# Mutating an antibody Fv against a Pediococcus DUF2969 protein

The target was the DUF2969 domain-containing protein from Pediococcus.

Target sequence: MSRKEKKFAIEVKETNNNGTTVNEVYVNQRMIGQISQVNDKNWVASNQSGEMRVKSIDEGIQWIIAEFNLHSL

Starting Fv, numbered sequentially along each chain: VH: QVQLQQSGPRLVRPSQTLSLTCAISGDSISDPHSRQSWIRQSPSRGLEWLGRTTVNPNIINKYAVSVESRITVNPDTSRNQFTLQLNSVTPEDTALYYCARVKLDRSDLKLSFYWGQGTLVTVSS VL: QSALTQPASVSGSPGQSITISCTGTSSDVGFSDLVHWYQQHPDKAPKVLLYEVSKRASGVSSRFSGSKSGNTASLTISGLQAEDQADYHCQSLTSSLYVVFGGGTKLTVL

The two are predicted to dock like this:
């Protein structure tokens, strides 16, 4: 397996905003959405088109990628 | 089953506005996990994407650079349809026009694609 | 805007395999796996064969497969049949969220 064949990557960047953790999701350095925590058990995934309540950061990431894929046509 | 049905005039004179309608049956245009688009096809330029609209939660439109100054796409949630308006047409706008829809299935994250039947629009004096 | 490059025509005999290429740039085909393939018979709307490089749309035969390497996507049709004679289009999302199509490939089955 060669590291020379690495393609674009999904990158998740954690940031803090006034004590609230935000996870930003990128495709090839373009931000396509973010996940913010609402409470201990709930998060909101959002992009330029809207938002969706999710049960985990991982669910939020999958949702943001799937929503981005809708722009494909 | 989901179907897209197109309607609109087939002959338009130069400098006028081309207007087409795409009606969606079997599903709601307000589904937040769907996108609606217009594509045209001509012998000289092949398939050309014209633009995309998203309705829910907010209307967001994206238009191809080549037509952005002349195009408007209007969703109409009460009639479950969306329209294409292309202003100031010339004979170069003669093409077969398609509407299309992409929908995300939330359960398996697969995409479904739907195309209208096509409307041949001729721009001629 | 640059179109994606496809061969203008490809031919093959029944039972053979053929491959149609679709070459773009790092800003479209190389940007993401949002590359789709359409089959279009005469006087018909395009029909999605593959989406996201290699995912077959519902009802599409496993004879159709797709791959991507760098800035080039490929559609392979194995066990070629007469009804495969059609135009084939590739499509990609650009990094600026525009959609671009290839010029199309006419497949002839001899």
């Amino acid at each position: 397996m060669s590291r020379k064949e690495k393609k674009f990557a999904i990158e998740v960047k954690e940031t803090n905003n006034n004590g609230t953790t935000v996870n930003e999701v990128y495709v090839n350095q373009r931000m396509i959405g973010q996940i913010s925590q609402v409470n201990d058990k709930n998060w909101v995934a959002s992009n330029q088109s809207g938002e969706m309540r999710v049960k985990s950061i991982d669910e939020g990431i999958q949702w943001i990628i799937a929503e981005f894929n809708l722009h494909s046509l | 089953q989901v179907q897209l049905q197109q309607s609109g005039p087939r002959l338009v004179r130069p400098s006028q506005t081309l207007s087409l309608t795409c009606a969606i049956s079997g599903d709601s245009i307000s589904d937040p996990h769907s996108r609606q688009s217009w594509i045209r096809q001509s012998p000289s330029r092949g398939l050309e994407w014209l633009g995309r609209t998203t309705v829910n939660p907010n209307i967001i439109n994206k238009y191809a650079v080549s037509v952005e100054s002349r195009i408007t796409v209007n969703p109409d949630t009460s009639r479950n349809q969306f329209t294409l308006q292309l202003n100031s047409v010339t004979p170069e706008d003669t093409a077969l026009y398609y509407c299309a829809r992409v929908k995300l299935d939330r359960s398996d994250l697969k995409l479904s694609f739907y195309w209208g039947q096509g409307t041949l629009v001729t721009v001629s004096s | 805007q640059s179109a994606l490059t496809q061969p203008a025509s490809v031919s093959g005999s029944p039972g053979q395999s053929i491959t149609i290429s679709c070459t773009g740039t790092s800003s479209d085909v190389g940007f993401s796996d949002l590359v789709h393939w359409y089959q279009q018979h005469p006087d018909k709307a395009p029909k999605v064969l593959l989406y996201e490089v290699s995912k077959r749309a519902s009802g599409v035969s496993s004879r159709f497969s797709g791959s991507k390497s760098g800035n080039t996507a490929s559609l392979t049709i194995s066990g070629l049949q007469a009804e495969d004679q059609a135009d084939y289009h590739c499509q990609s999302l650009t990094s600026s969220l525009y959609v671009v199509f290839g010029g199309g490939t006419k497949l002839t089955v001899l």

All structures and effects on binding were predicted in silico, not measured.

## Around the target's C-terminal helix and tail

The first variant, heavy S37G in CDR-H1, performed about as well as the starting design, which remained the parent sequence. Serine and glycine both only grazed target L73, so the hydroxyl probably contributed little.

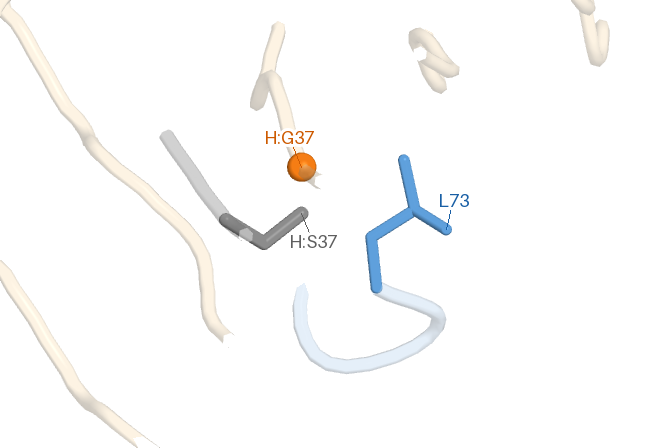
Heavy S37G near target L73, with the old side chain in gray, the new residue in orange and the target in blue. Dashes in these pictures mark polar contacts in a single prediction; the text counts only contacts that most of the models share.

Heavy R52K in CDR-H2, paired with light F31H in CDR-L1, underperformed in silico. The arginine had hydrogen-bonded to the backbone of target H71, and the phenylalanine had rested against target V27, N28 and F68. Lysine's shorter reach or histidine's polarity may have hurt, but the variant could not be placed reliably on the target.

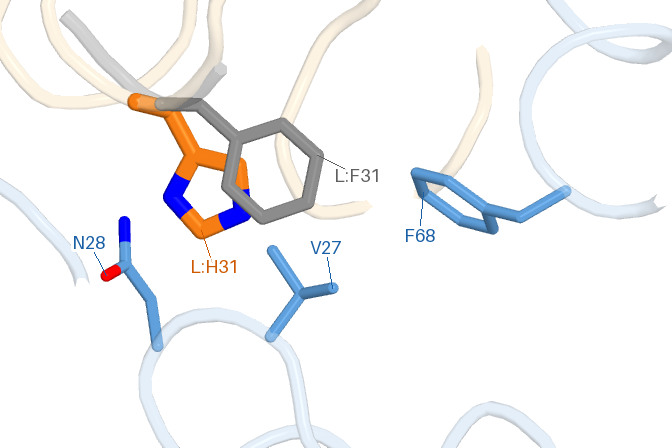
Light F31H, overlaid on the parent sequence's pose, with target V27, N28 and F68.

Combining heavy R52L with heavy L111Q in CDR-H3 also underperformed the parent sequence. Leucine could not supply the arginine's hydrogen bond, while glutamine replaced a side chain that had lain against target N69. With no dependable model of the complex, neither mutation could be singled out.

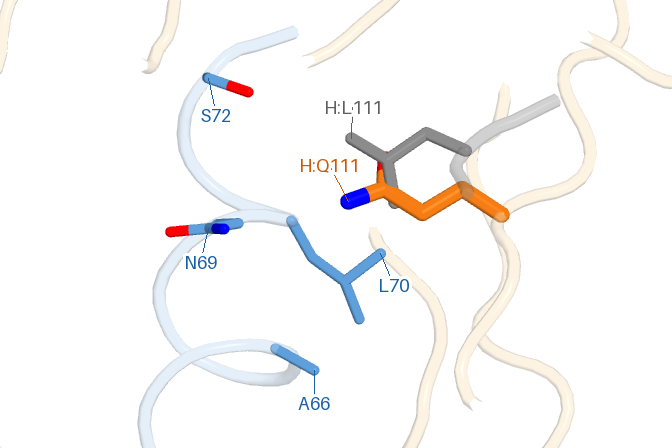
Heavy L111Q with target A66, N69, L70 and S72.

Heavy R106Y in CDR-H3 with light F31M made little difference and was not kept. The arginine had only brushed target M52, whereas tyrosine packed against target W63 and hydrogen-bonded to it. Methionine still touched target N28 but gave up the packing on V27 and F68, so gain and loss may have cancelled.

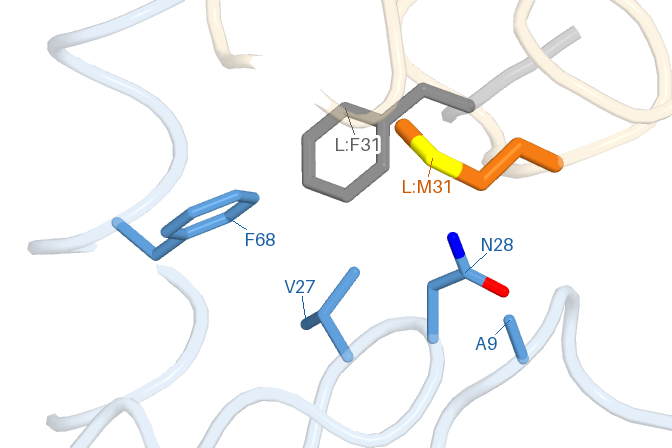
Light F31M with target A9, V27, N28 and F68.

The variant carrying heavy R35A in CDR-H1 and heavy L104K in CDR-H3 underperformed. Alanine removed the group that had formed a salt bridge with target E67, and lysine put a charge where leucine had covered target A66 and L70. Either could have been costly, although the new pose was too uncertain to interpret.

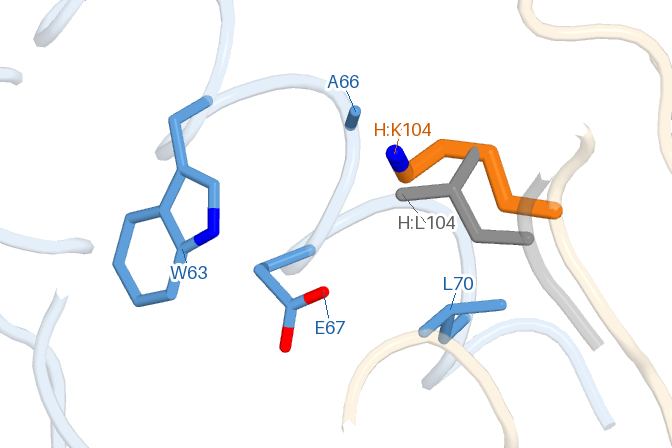
Heavy L104K with target W63, A66, E67 and L70.

## CDR-L1 and the neighboring loops

Light H36Y ran level with the parent sequence and was set aside. Tyrosine kept histidine's packing against target S72 but lost the hydrogen bond. A ring may have been enough here, or a new bond from light E52 to target N69 may have compensated.

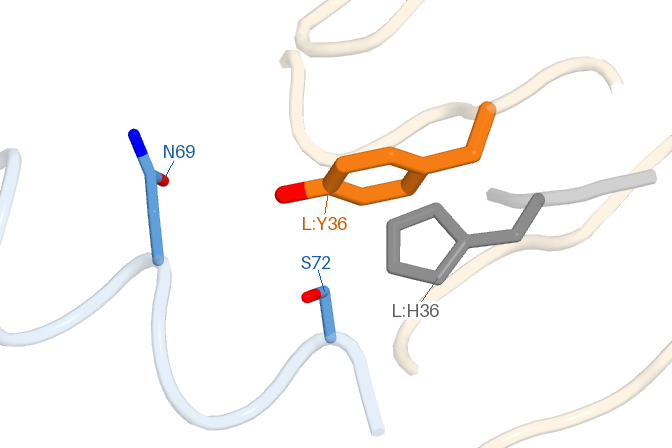
Light H36Y with target N69 and S72.

Heavy V102L with light F31R gave another near tie, leaving the parent sequence unchanged. Leucine covered target L70 and L73 just as valine had. Arginine lost the ring's packing on target V27 and F68 but stayed against N28, and its backbone bonded to that of target F8. Light position 31 therefore seemed not to require an aromatic ring.

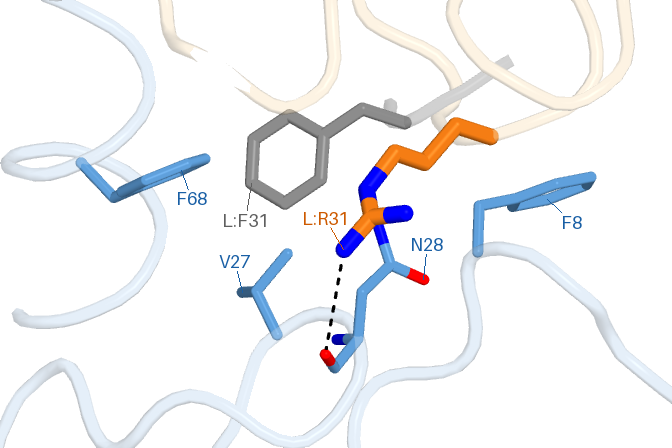
Light F31R with target F8, V27, N28 and F68.

Light L34F outperformed in silico, and this variant became the parent sequence. Leucine had contacted target F68, N69 and S72; phenylalanine kept F68 and N69 and exchanged S72 for I65. The larger ring plausibly suited this hydrophobic stretch of helix better. Elsewhere, heavy L109 came against target W63, while light F31 lost touch with target F68.

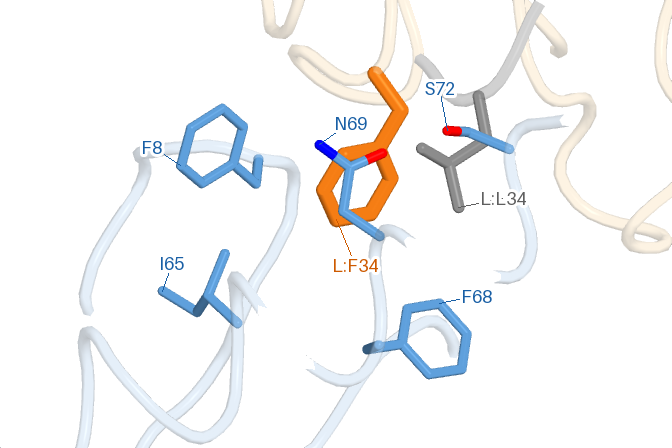
Light L34F with target F8, I65, F68, N69 and S72.

On that background, heavy K103Y with light D33L underperformed. Tyrosine, like lysine, hardly reached target L70. Leucine extended the aspartate's contact with target F8 to V27 and F68, but neighboring light F34 slipped from target I65 toward S72. The added hydrophobic contact may thus have displaced a more useful one, though the heavy mutation could also have been responsible.

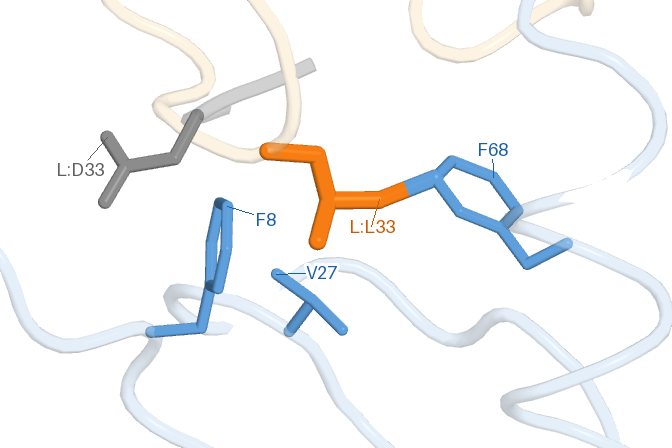
Light D33L with target F8, V27 and F68, the earlier binder overlaid on the new pose.

Light D33Y together with light L93S in CDR-L3 underperformed by a wide margin. The aspartate had sat against target F8, and the leucine against target H71 and S72. No trustworthy pose emerged, so crowding by tyrosine and a gap left by serine remained conjectures.

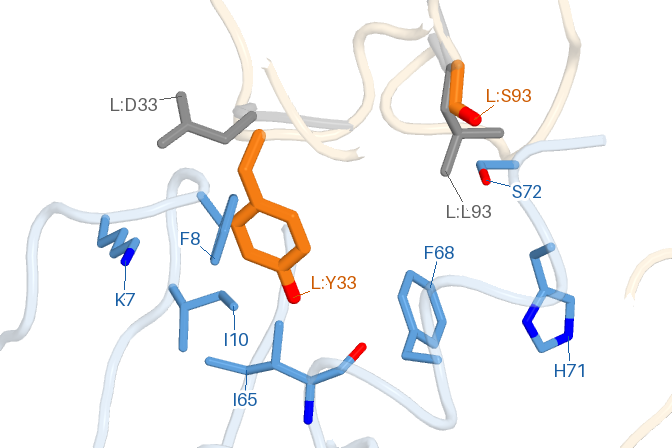
Light D33Y and L93S, overlaid on the parent sequence's pose, with target residues including F8, F68, H71 and S72.

## The heavy loops and the adjoining light chain

Heavy I60K in CDR-H2 with heavy L111N in CDR-H3 far outperformed the parent sequence, and both mutations were carried forward. Neither residue at heavy position 60 made a lasting target contact. At 111, leucine had simply leaned on target N69, whereas asparagine packed against A66 and N69 and hydrogen-bonded to N69 and the A66 backbone. Heavy H33 and R35 also gained contacts with target S49. A short amide suiting this polar spot was the likeliest explanation, but neither mutation was tested alone.

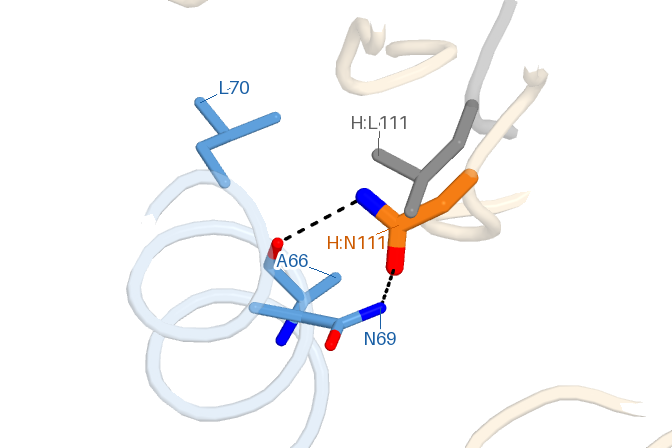
Heavy L111N with target A66, N69 and L70.

Against this new parent sequence, light S32R underperformed badly. Serine had skimmed target A9 and V27, while arginine reached I10. Across the interface, heavy N56 and N58 lost hydrogen bonds to the backbone of target S49 and Q48, suggesting that fitting the long side chain disturbed distant contacts.

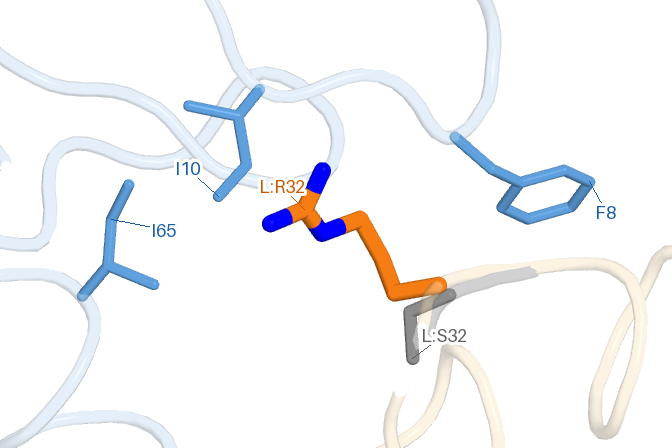
Light S32R with target F8, I10 and I65, the earlier binder overlaid on the new pose.

Heavy L109S plus light E52W in CDR-L2 also underperformed sharply. Leucine had nestled among target M52, E59, Q62 and W63, a patch that the small, polar serine no longer held. Tryptophan made less contact with target N69 than glutamate had. Lost packing offered a reasonable explanation, though each mutation's share was unknown.

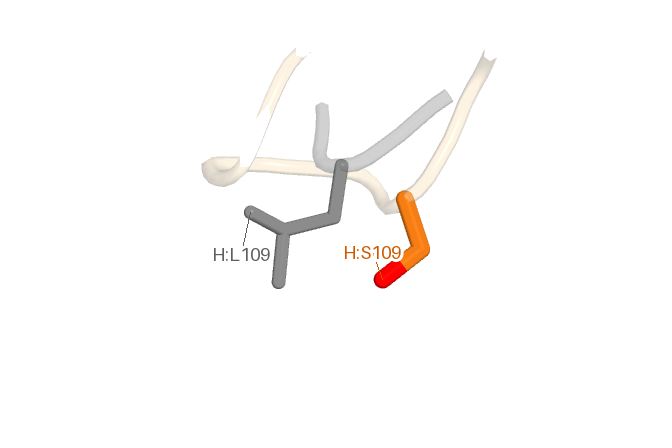
Heavy L109S, with the earlier binder overlaid on the new pose.

With heavy R101S and light H36A, the design greatly underperformed in silico. Arginine had only grazed target L73, but histidine had hydrogen-bonded to target N69 and S72; neither replacement kept a stable contact. Since tyrosine had been tolerated at light 36 earlier, losing the ring's bulk may have mattered, as might a role for the arginine in shaping CDR-H3.

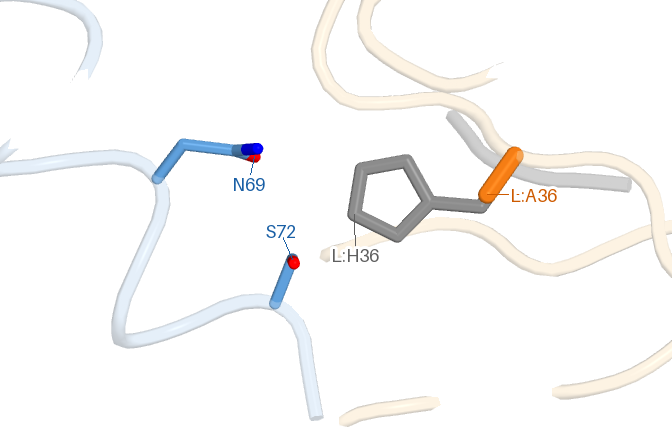
Light H36A with target N69 and S72.

Heavy K103L alone strongly underperformed the parent sequence. Both side chains scarcely met target L70, so the local contacts did not explain the result. Heavy H33 lost its packing on target W63, and heavy I59 moved from target Q48 to H71, hinting at an indirect effect.

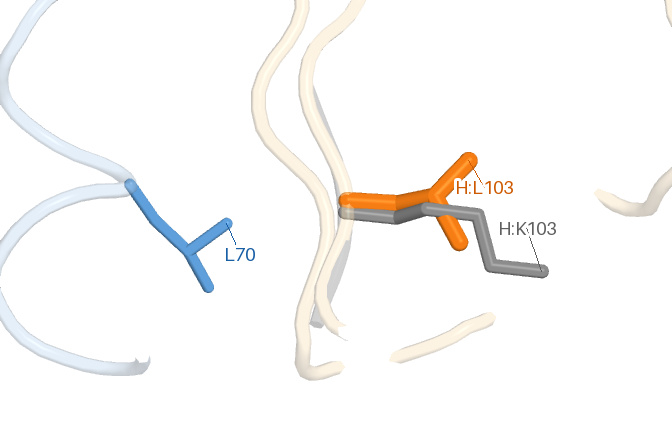
Heavy K103L with target L70.

Heavy N56T in CDR-H2 underperformed severely. Asparagine had hydrogen-bonded to the backbone of target S49, whereas the shorter, branched threonine found no steady partner. The pose shifted and heavy H33 lost contacts with target S49, W63 and E67, suggesting that the asparagine had helped position the heavy chain.

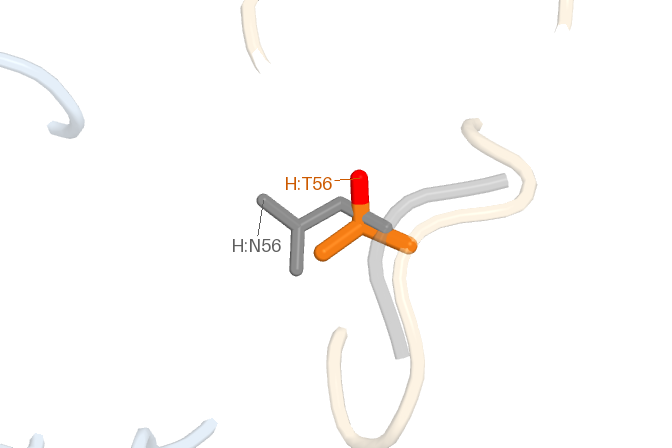
Heavy N56T, with the earlier binder overlaid on the new pose.

## The interface as a whole

The best design carried light L34F, heavy I60K and heavy L111N. It far outperformed the starting design in silico, and its interface was modelled with confidence.

Best design: VH: QVQLQQSGPRLVRPSQTLSLTCAISGDSISDPHSRQSWIRQSPSRGLEWLGRTTVNPNIKNKYAVSVESRITVNPDTSRNQFTLQLNSVTPEDTALYYCARVKLDRSDLKNSFYWGQGTLVTVSS VL: QSALTQPASVSGSPGQSITISCTGTSSDVGFSDFVHWYQQHPDKAPKVLLYEVSKRASGVSSRFSGSKSGNTASLTISGLQAEDQADYHCQSLTSSLYVVFGGGTKLTVL

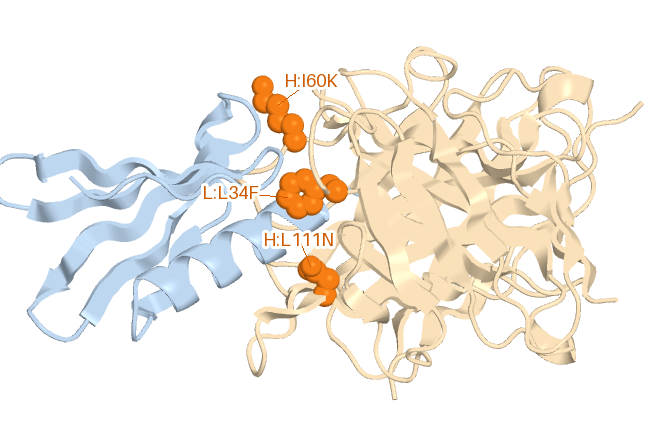
The final complex, with the target in pale blue, the binder in pale orange and the mutated side chains as orange spheres.

The predictions favored hydrophobic cover along the target's C-terminal helix and tail: an aromatic ring at light 34 against target I65 and F68, leucines at heavy 104 and 109 around target W63, and valine or leucine at heavy 102 against target L70 and L73. They also favored well-placed polar groups: asparagine at heavy 111 for target A66 and N69, asparagine at heavy 56 for the target S49 backbone, arginines at heavy 35 and 52 for target E67 and H71, and histidine or tyrosine at light 36 beside target S72. Several of these preferences rested on paired mutations and were correspondingly less certain.

The predictions disfavored arginine at light 32, replacing heavy K103 or N56, and variants that put bulky hydrophobic residues at light 33 or shrank light 36, light 93 or heavy 109. Overall, they favored improving the fit to the helix while preserving the heavy chain's hold on the target's Q48 and S49 loop.